A binder for this site on dihydrofolate reductase from Myxococcota had to cover a chemically mixed surface, where nonpolar side chains on short strands lay among loops bearing prolines, charged residues and exposed backbone. The problem was to bury the nonpolar parts without leaving polar groups unpaired. All structures and outcomes described here were computed, and remain plausible predictions untested by experiment.

Target sequence: MRLLTIIAAMDRARCIGRAGQLPWRLPEDLKRFKALTIEHAVIMGRKTLESIGCALPRRFNYAVTRNPDALAARPEFGAVWLGSFEEALTATGAAIADPSLPQVMPPEVFIIGGADVYGLALPLTTRMLLTLVDQDTPGGDAFFPEWDPAEWEQVSSVEAETFAGRFVELVRRA

Starting minibinder: MPNSLKIKLHLIIQTFQFGNYELAFKMFEELLEEIKKGKYKDVKGIDTEKYLENYMKQFKKLKERFEKQ

Here is the predicted structure of the unmutated complex.
Amino acid sequence: MRLLTIIAAMDRARCIGRAGQLPWRLPEDLKRFKALTIEHAVIMGRKTLESIGCALPRRFNYAVTRNPDALAARPEFGAVWLGSFEEALTATGAAIADPSLPQVMPPEVFIIGGADVYGLALPLTTRMLLTLVDQDTPGGDAFFPEWDPAEWEQVSSVEAETFAGRFVELVRRA
Amino acid sequence: MPNSLKIKLHLIIQTFQFGNYELAFKMFEELLEEIKKGKYKDVKGIDTEKYLENYMKQFKKLKERFEKQ
């Protein structure tokens, strides 16, 4: 059974971006992100893939856009382009049992942004791995969707070693 | 693009994503040969052969990016 996990970094106001870029540079968070997502499927929006610059090595990269055929003419990013979040859910669900893949796809699929994809994923997601950065972001223009804290249990909270912030795991209450 | 062509292309892309570059390029070449032999129905307004050749060209550049740190 495919499991959806959101992985995101945000400031105190849930800001996740400014002018198409991350508002911070946090090597500890990047290392943690890679360790958590390596060899898994990742689902992202077109703008997130463009911000990263190319597909993430050693992961199954799915990028969603309304115009997949037009963006399939732009292969330089190296991701599988799909026409909707629903199509990405179908593709990742089908891939778990597909013996033709270059390796077994683990059932945990990571949602890695941006704001629109997080919003579509949140109602379907049972686990969130959040990096909470203790800062404000003047000029921030992309935000993680609000969630109801009563629907989620915090199962861990660990202070970051190299920046002011914490890594938090939330699980949806039964 | 025909659905069967998309499925093969996606598999090639995923093979590439996991660093199996020689296999991915072999699969690209095999798919291109199938296209040249007329295996796939032409899509109006799309040169499928040129489309796949562009994929191969861009993935050669992408391999270089993946190998640099």
């Amino acid at each position: 059974m495919r499991l959806l996990t959101i992985i995101a970094a945000m400031d105190r106001a849930r800001c996740i971006g400014r002018a198409g870029q991350l508002p911070w540079r946090l090597p500890e968070d990047l290392k943690r992100f890679k360790a958590l997502t390596i060899e898994h499927a990742v689902i992202m929006g077109r703008k997130t893939l463009e911000s990263i610059g190319c597909a993430l090595p050693r992961r199954f990269n799915y990028a969603v856009t309304r115009n997949p055929d037009a963006l399939a003419a732009r292969p330089e990013f190296g991701a599988v382009w799909l026409g909707s979040f629903e199509e990405a859910l179908t593709a990742t669900g089908a891939a778990i049992a597909d013996p033709s893949l270059p390796q077994v796809m683990p059932p945990e699929v990571f949602i890695i942004g941006g704001a629109d994809v997080y919003g579509l994923a949140l109602p379907l997601t049972t686990r969130m791995l959040l990096t909470l950065v203790d800062q404000d972001t003047p000029g921030g223009d992309a935000f993680f969707p609000e969630w109801d804290p009563a629907e989620w249990e915090q199962v861990s909270s660990v202070e970051a070693e190299t920046f002011a912030g914490r890594f938090v795991e939330l699980v949806r209450r039964a | 693009m025909p659905n069967s062509l998309k499925i093969k292309l996606h598999l090639i892309i995923q093979t590439f994503q996991f660093g199996n570059y020689e296999l991915a390029f072999k699969m690209f070449e095999e798919l291109l040969e199938e296209i040249k032999k007329g295996k796939y129905k032409d899509v109006k307004g799309i040169d499928t052969e040129k489309y796949l050749e562009n994929y191969m060209k861009q993935f050669k550049k992408l391999k270089e990016r993946f190998e640099k740190q």

The binder met the target through its first and third helices. All mutations were in the binder, and each round was compared with the parent, the best design up to that point.

## Round 1: Phe66Ile

In summary, Phe66Ile was a neutral change in predicted binding. Phe66, in helix 3, had rested against target Ala55 and Pro57, whereas isoleucine found no stable partner. Binder Leu62 and Arg65 also left target Cys54, but Arg65 gained a hydrogen bond to the backbone of target Glu76, perhaps in compensation. The parent was retained.

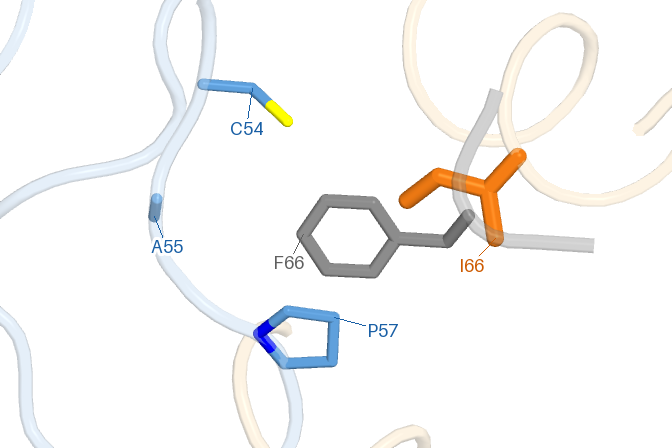
Phe66Ile beside target Cys54, Ala55 and Pro57, with the old side chain in gray, the new one in orange and target residues in blue. Only one of the repeated predictions is pictured each time, with dashes for its possible hydrogen bonds; the text goes by what most predictions agree on, which may be fewer bonds.

## Round 2: Gln58Ala

According to the structural model, Gln58Ala increased binding. Both side chains lay against target Pro75 and Glu76, so the contacts did not explain the gain. Alanine may have favored helix 3 while sparing the cost of confining a flexible polar side chain. This variant became the parent.

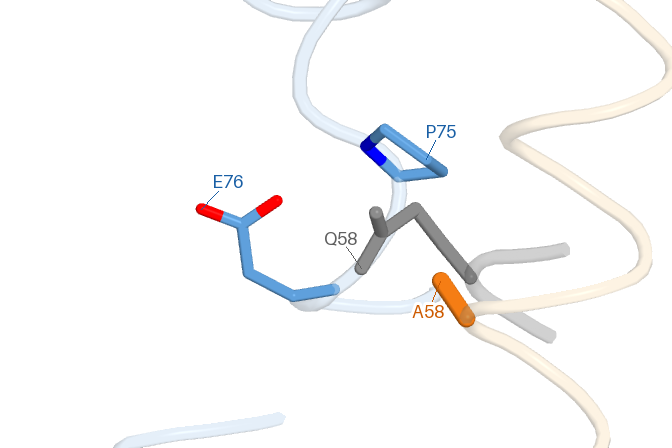
Gln58Ala with target Pro75 and Glu76.

## Round 3: Asp47Gln

When Asp47Gln was modeled, the complex was essentially unaffected. Neither residue at this loop position made lasting contact with the target, which probably explained why removing the charge mattered little. The mutation was not kept.

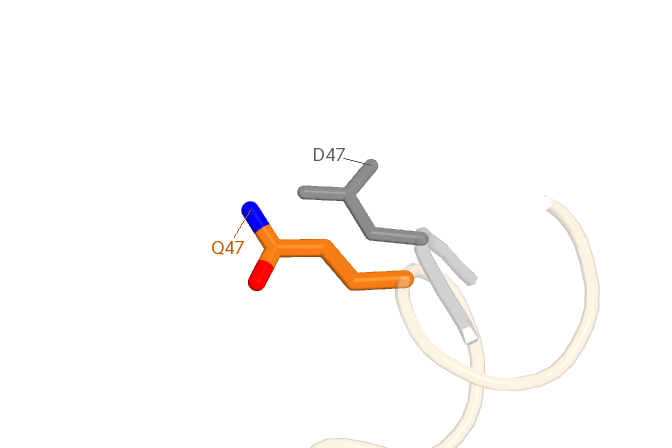
Asp47Gln, with no target residue near enough to be drawn.

## Round 4: Leu5Phe + Gln14Phe + Phe18Met

With Leu5Phe + Gln14Phe + Phe18Met present, the binder's hold was predicted to tighten. All three lay in helix 1, although position 5 stayed clear of the target. Gln14 had contacted target Phe60, Val80 and Pro102 and hydrogen-bonded to target Tyr62. Phenylalanine exchanged that bond for packing against the tyrosine and also reached target Leu101, plausibly a better match for so nonpolar a patch.

Met18 preserved the contacts of Phe18 with target Glu39, Arg58, Arg59, Phe60 and Gln103, and added a hydrogen bond from its backbone to Arg58. Binder Thr15 gained target Pro102, while binder Phe59 lost target Pro75. No mutation could be credited alone, and all three passed into the new parent.

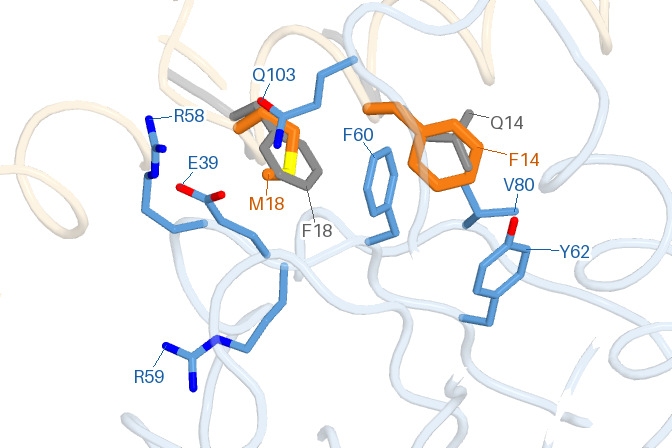
Phe18Met and Gln14Phe among target Glu39, Arg58, Arg59, Phe60, Tyr62, Val80 and Gln103.

## Round 5: Gln17Asp + Asn20Met + Phe59Lys

Here Gln17Asp + Asn20Met + Phe59Lys sharply lowered predicted binding, and the variant could not be placed reliably. In the parent, Gln17 of helix 1 had hydrogen-bonded to the backbone of target Asn61 and Gly78, and its main chain had paired with that of target Arg58. Aspartate, shorter and lacking a side-chain donor, may have broken this network. However, lysine also put a charge where Phe59 had covered target Gly78, and methionine replaced a loop residue grazing target Pro102. The parent stood.

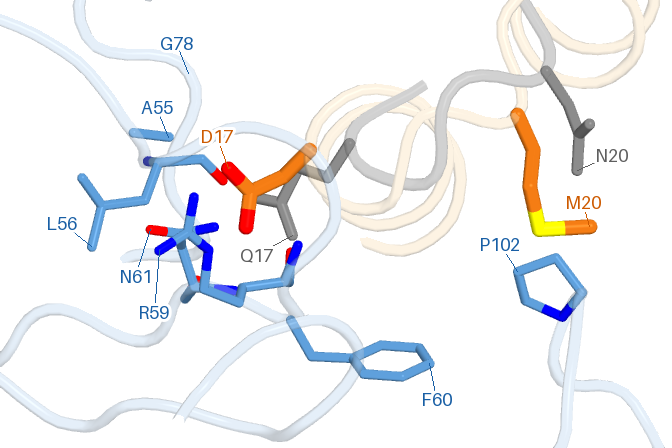
Gln17Asp and Asn20Met laid onto the parent's pose, near target Arg59, Phe60, Asn61, Gly78 and Pro102.

## Round 6: Arg65Lys

Overall, Arg65Lys was computed to be neutral. Arg65, in helix 3, had lain against target Gly53 and Cys54 and hydrogen-bonded to the Gly53 backbone. Lysine only brushed them, while binder Phe59 regained target Pro75. The hydrogen bond thus appeared dispensable, but the mutation was not adopted.

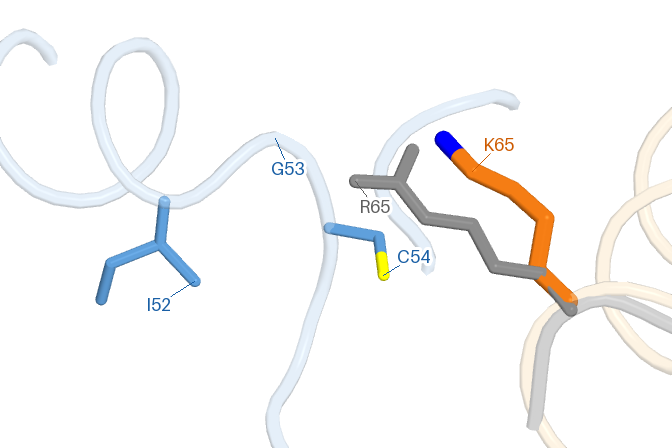
Arg65Lys with target Ile52, Gly53 and Cys54.

## Round 7: Asn54Asp

The model indicated that Asn54Asp left binding about the same. Asn54, in helix 3, had only skimmed target Pro75, and aspartate made no persistent contact. The position seemed too peripheral for the charge to matter, and the parent was unchanged.

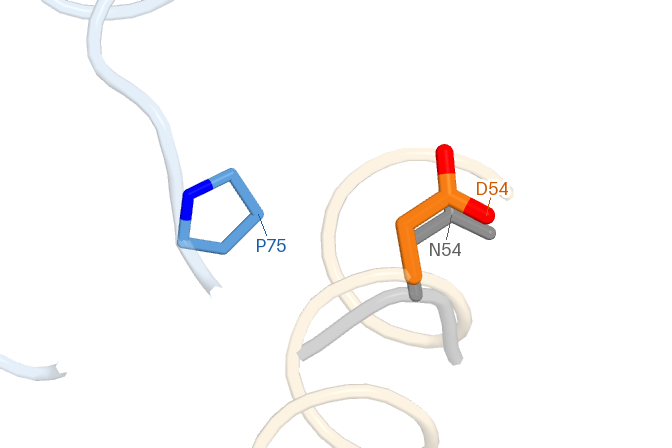
Asn54Asp near target Pro75.

## Round 8: Phe66Ile

When Phe66Ile was modeled on the current parent, the complex was destabilized. Contact with target Ala55 and Pro57 again disappeared. Binder Arg65 lost target Cys54 and its bond to Gly53, and binder Gln69 lost target Pro57, although binder Phe59 gained target Pro75. Unlike in round 1, Arg65 found no substitute hydrogen bond, which may account for the different result. Phe66 was retained.

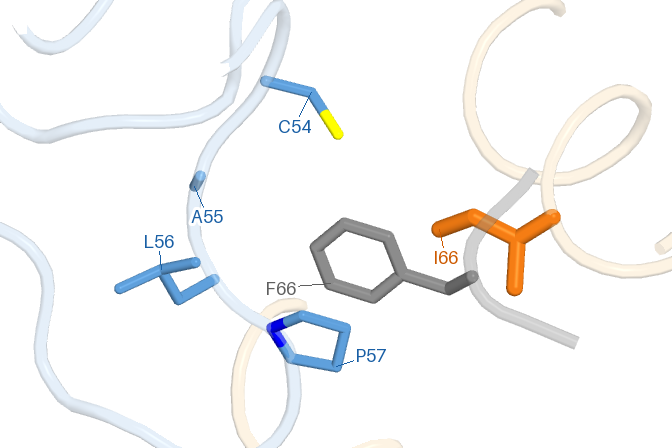
Phe66Ile with target Cys54, Ala55, Leu56 and Pro57.

## Round 9: Gln17Arg

With Gln17Arg in place, the binder's hold was expected to loosen greatly, and no dependable binding geometry emerged. This single mutation isolated the importance of Gln17. Its neutral amide apparently had the right length and hydrogen-bonding pattern for the backbone of target Asn61 and Gly78, which a longer, charged side chain could not reproduce. The variant was discarded.

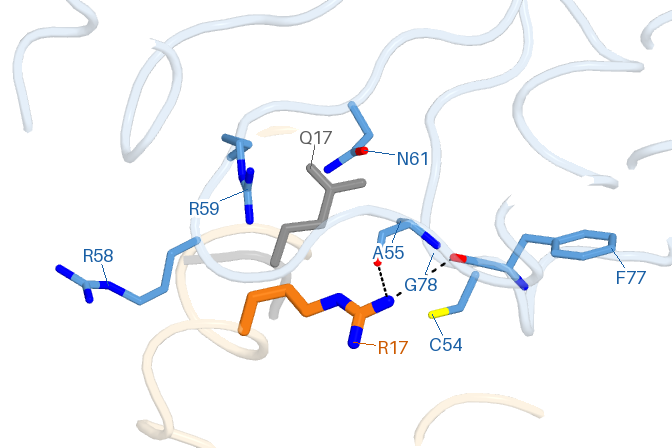
Gln17Arg among target Cys54, Ala55, Arg58, Arg59, Asn61, Phe77 and Gly78.

## Round 10: Phe14Trp + Tyr55Phe + Arg65Phe

Here Phe14Trp + Tyr55Phe + Arg65Phe lowered computed binding severely, leaving the binder's position uncertain. Tryptophan added bulk at the nonpolar patch around target Phe60 and Val80. The other mutations removed the groups through which Tyr55 and Arg65 had bonded to the backbone of target Ala72 and Gly53, respectively. These effects could not be separated, and none of the mutations was kept.

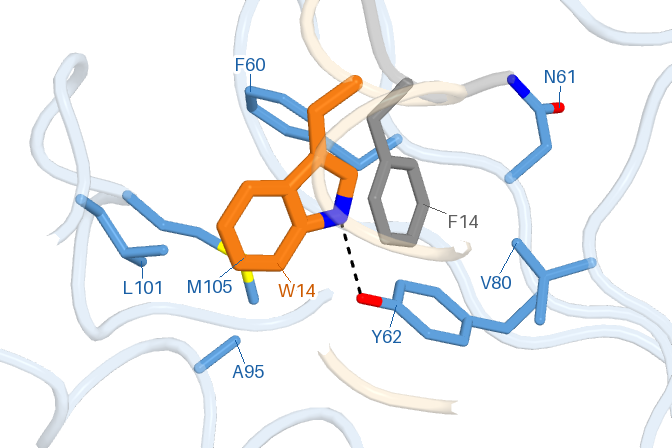
Phe14Trp with target Phe60, Tyr62, Val80, Ala95 and Leu101.

## Round 11: Phe14Leu + Phe59Tyr + Leu62Tyr

Taken together, Phe14Leu + Phe59Tyr + Leu62Tyr was a major predicted setback. Leu14 kept most partners of Phe14 but lost target Pro102, and binder Gln69 left target Pro57. Binder Tyr59 still covered target Gly78. The new tyrosine at binder position 62 retained target Cys54, reached target Phe77 and Gly78, and bonded to the Phe77 backbone. Poorer filling at position 14 may have outweighed these additions, but the contacts did not explain so large a loss. The parent remained.

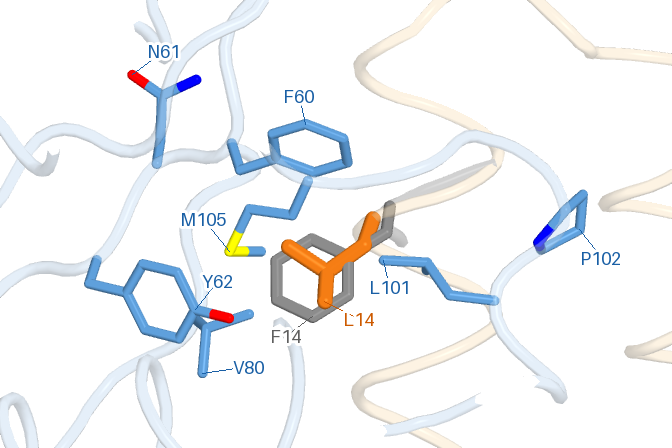
Phe14Leu with target Phe60, Tyr62, Val80, Leu101 and Pro102.

## Round 12: Met18Glu

According to the model, Met18Glu greatly decreased binding. Glutamate kept target Phe60 and Gln103 but lost Glu39, Arg58 and Arg59, along with the backbone hydrogen bond. Binder Phe14 also withdrew from target Leu101 and Pro102, and binder Leu11 shifted from the former to the latter. Despite the nearby arginines, the site seemed to prefer a nonpolar side chain, perhaps because a carboxylate was costly to bury and repelled by target Glu39. Met18 was retained.

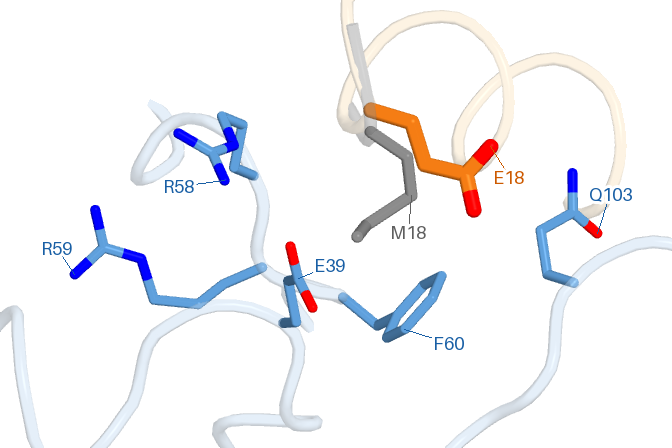
Met18Glu among target Glu39, Arg58, Arg59, Phe60 and Gln103.

## Round 13: Phe14Trp + Gly19Asp + Phe66Leu

When Phe14Trp + Gly19Asp + Phe66Leu was modeled, the complex was strongly destabilized. Trp14 reached target Ala95 and bonded to target Tyr62 but lost Pro102. Asp19 pressed against target Arg58, which the loop glycine had only grazed. Leu66 gave up target Ala55 and merely brushed Cys54 and Pro57, while binder Leu62 and Gln69 lost their contacts. Loosening of helix 3, as in round 8, may have contributed. The variant was dropped.

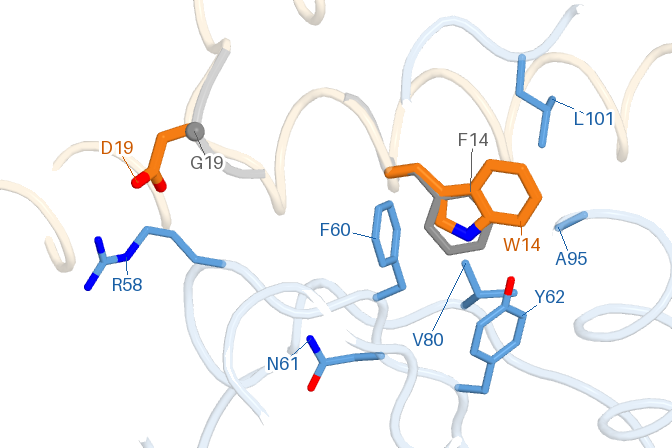
Phe14Trp and Gly19Asp with target Arg58, Phe60, Tyr62, Val80, Ala95 and Leu101.

## Round 14: Met18Gln + Leu62Phe + Phe66Val

With Met18Gln + Leu62Phe + Phe66Val present, the predicted hold loosened markedly, and no credible complex was obtained. Glutamine brought polarity next to target Phe60, phenylalanine added bulk at target Cys54, and valine was probably too short to reach target Ala55 and Pro57. Any of these could have contributed, and the parent was kept.

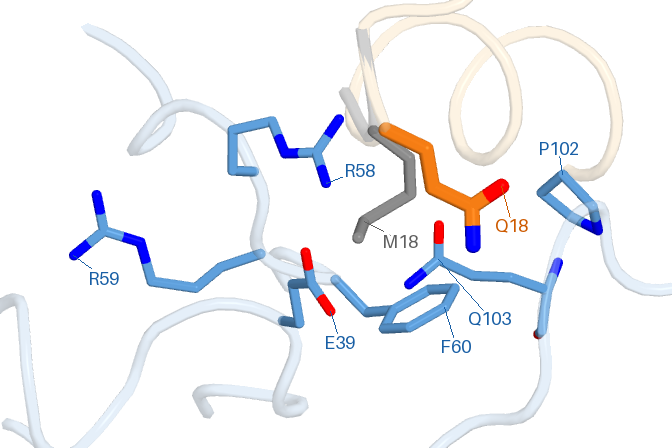
Met18Gln laid onto the parent's pose, among target Glu39, Arg58, Arg59, Phe60, Pro102 and Gln103.

## Round 15: Ile13Trp + Phe14Ile + Thr15Asn

Here Ile13Trp + Phe14Ile + Thr15Asn greatly lowered expected binding, with no trustworthy placement of the binder. Ile13 had contacted target Val80, Thr15 had contacted target Pro102, and Phe14 had spanned both. Reshaping these consecutive residues probably spoiled the fit of helix 1, although no single cause was isolated. None was carried forward.

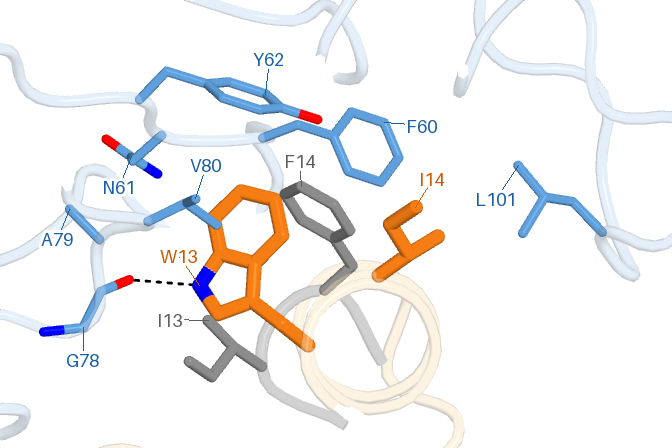
Phe14Ile and Ile13Trp with target Phe60, Tyr62, Gly78, Ala79, Val80 and Leu101.

## Round 16: Phe59Trp + Phe66Tyr + Gln69Lys

In sum, Phe59Trp + Phe66Tyr + Gln69Lys was a large computed setback. Trp59 left target Gly78 and hydrogen-bonded to the backbone of target Pro75. Tyr66 kept target Pro57 but traded packing against target Ala55 for a bond to its backbone. Lys69 lost target Pro57, while binder Thr15 and Met18 lost target Pro102 and Glu39, respectively. The new hydrogen bonds apparently did not repay the lost packing, and the parent stood.

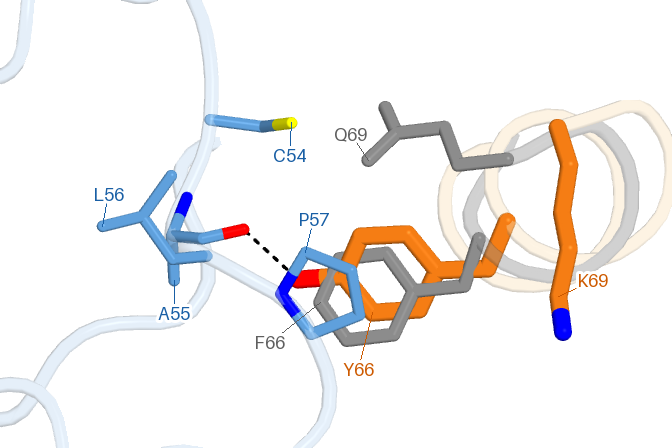
Phe66Tyr and Gln69Lys with target Cys54, Ala55, Leu56 and Pro57.

## Round 17: Gly19Asn + Asn20Ile + Tyr55Phe

The model predicted that Gly19Asn + Asn20Ile + Tyr55Phe decreased binding substantially. Phe55 still lay against target Ala72 and Pro75, but lacked the hydroxyl that had bonded to the Ala72 backbone. Asn19 only skimmed target Pro57 and Arg58, and Ile20 target Pro102. Binder Phe59 gained target Pro75, but Met18 lost its backbone bond to target Arg58, possibly because replacing the adjacent glycine strained the turn. Either lost bond could have mattered, and the variant was not adopted.

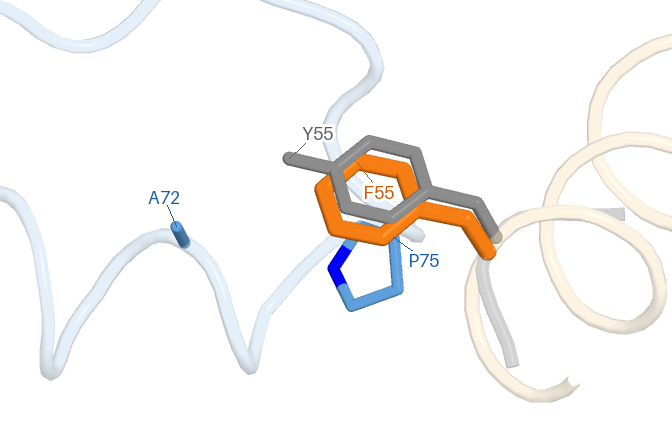
Tyr55Phe with target Ala72 and Pro75.

## Final design and preferences of the site

The best design was the round 4 variant, carrying Leu5Phe + Gln14Phe + Phe18Met + Gln58Ala. It was predicted to bind better than the starting design, with a confidently modeled interface.

Final sequence: MPNSFKIKLHLIIFTFQMGNYELAFKMFEELLEEIKKGKYKDVKGIDTEKYLENYMKAFKKLKERFEKQ

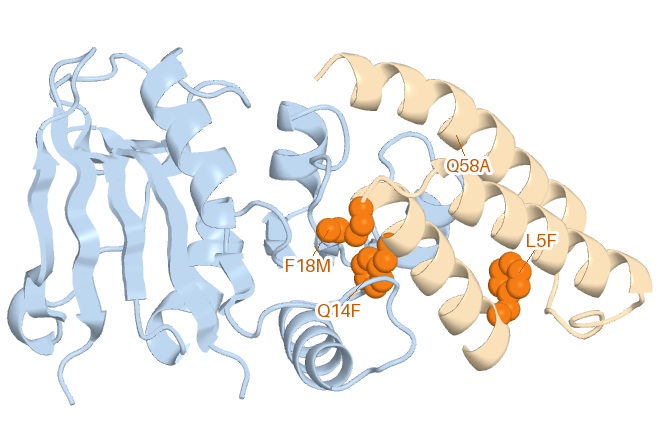
The final complex, with the target in pale blue, the binder in pale orange and side chains that differ from the start as orange spheres.

The predictions favored a helix 1 with a neutral amide at binder position 17, bonded to the target backbone, and nonpolar side chains at 14 and 18. Arginine at 17 and glutamate at 18 were each highly damaging alone. Phenylalanine suited position 14, over target Phe60, Tyr62, Val80, Leu101 and Pro102, although tryptophan, leucine and isoleucine were examined only in combinations. Methionine suited position 18, followed by glycine at 19.

In helix 3, the models favored a small alanine at 58 and, in the final background, phenylalanine at 66 against target Ala55 and Pro57. Tyr55, Phe59 and Leu62 also appeared worth preserving, on the weaker evidence of combined mutations, whereas positions 47, 54 and 65 tolerated conservative polar changes. Overall, the predictions argued against placing charge at 17 or 18, shrinking the aromatic side chains at 14 and 66, or giving up close packing for extra hydrogen bonds.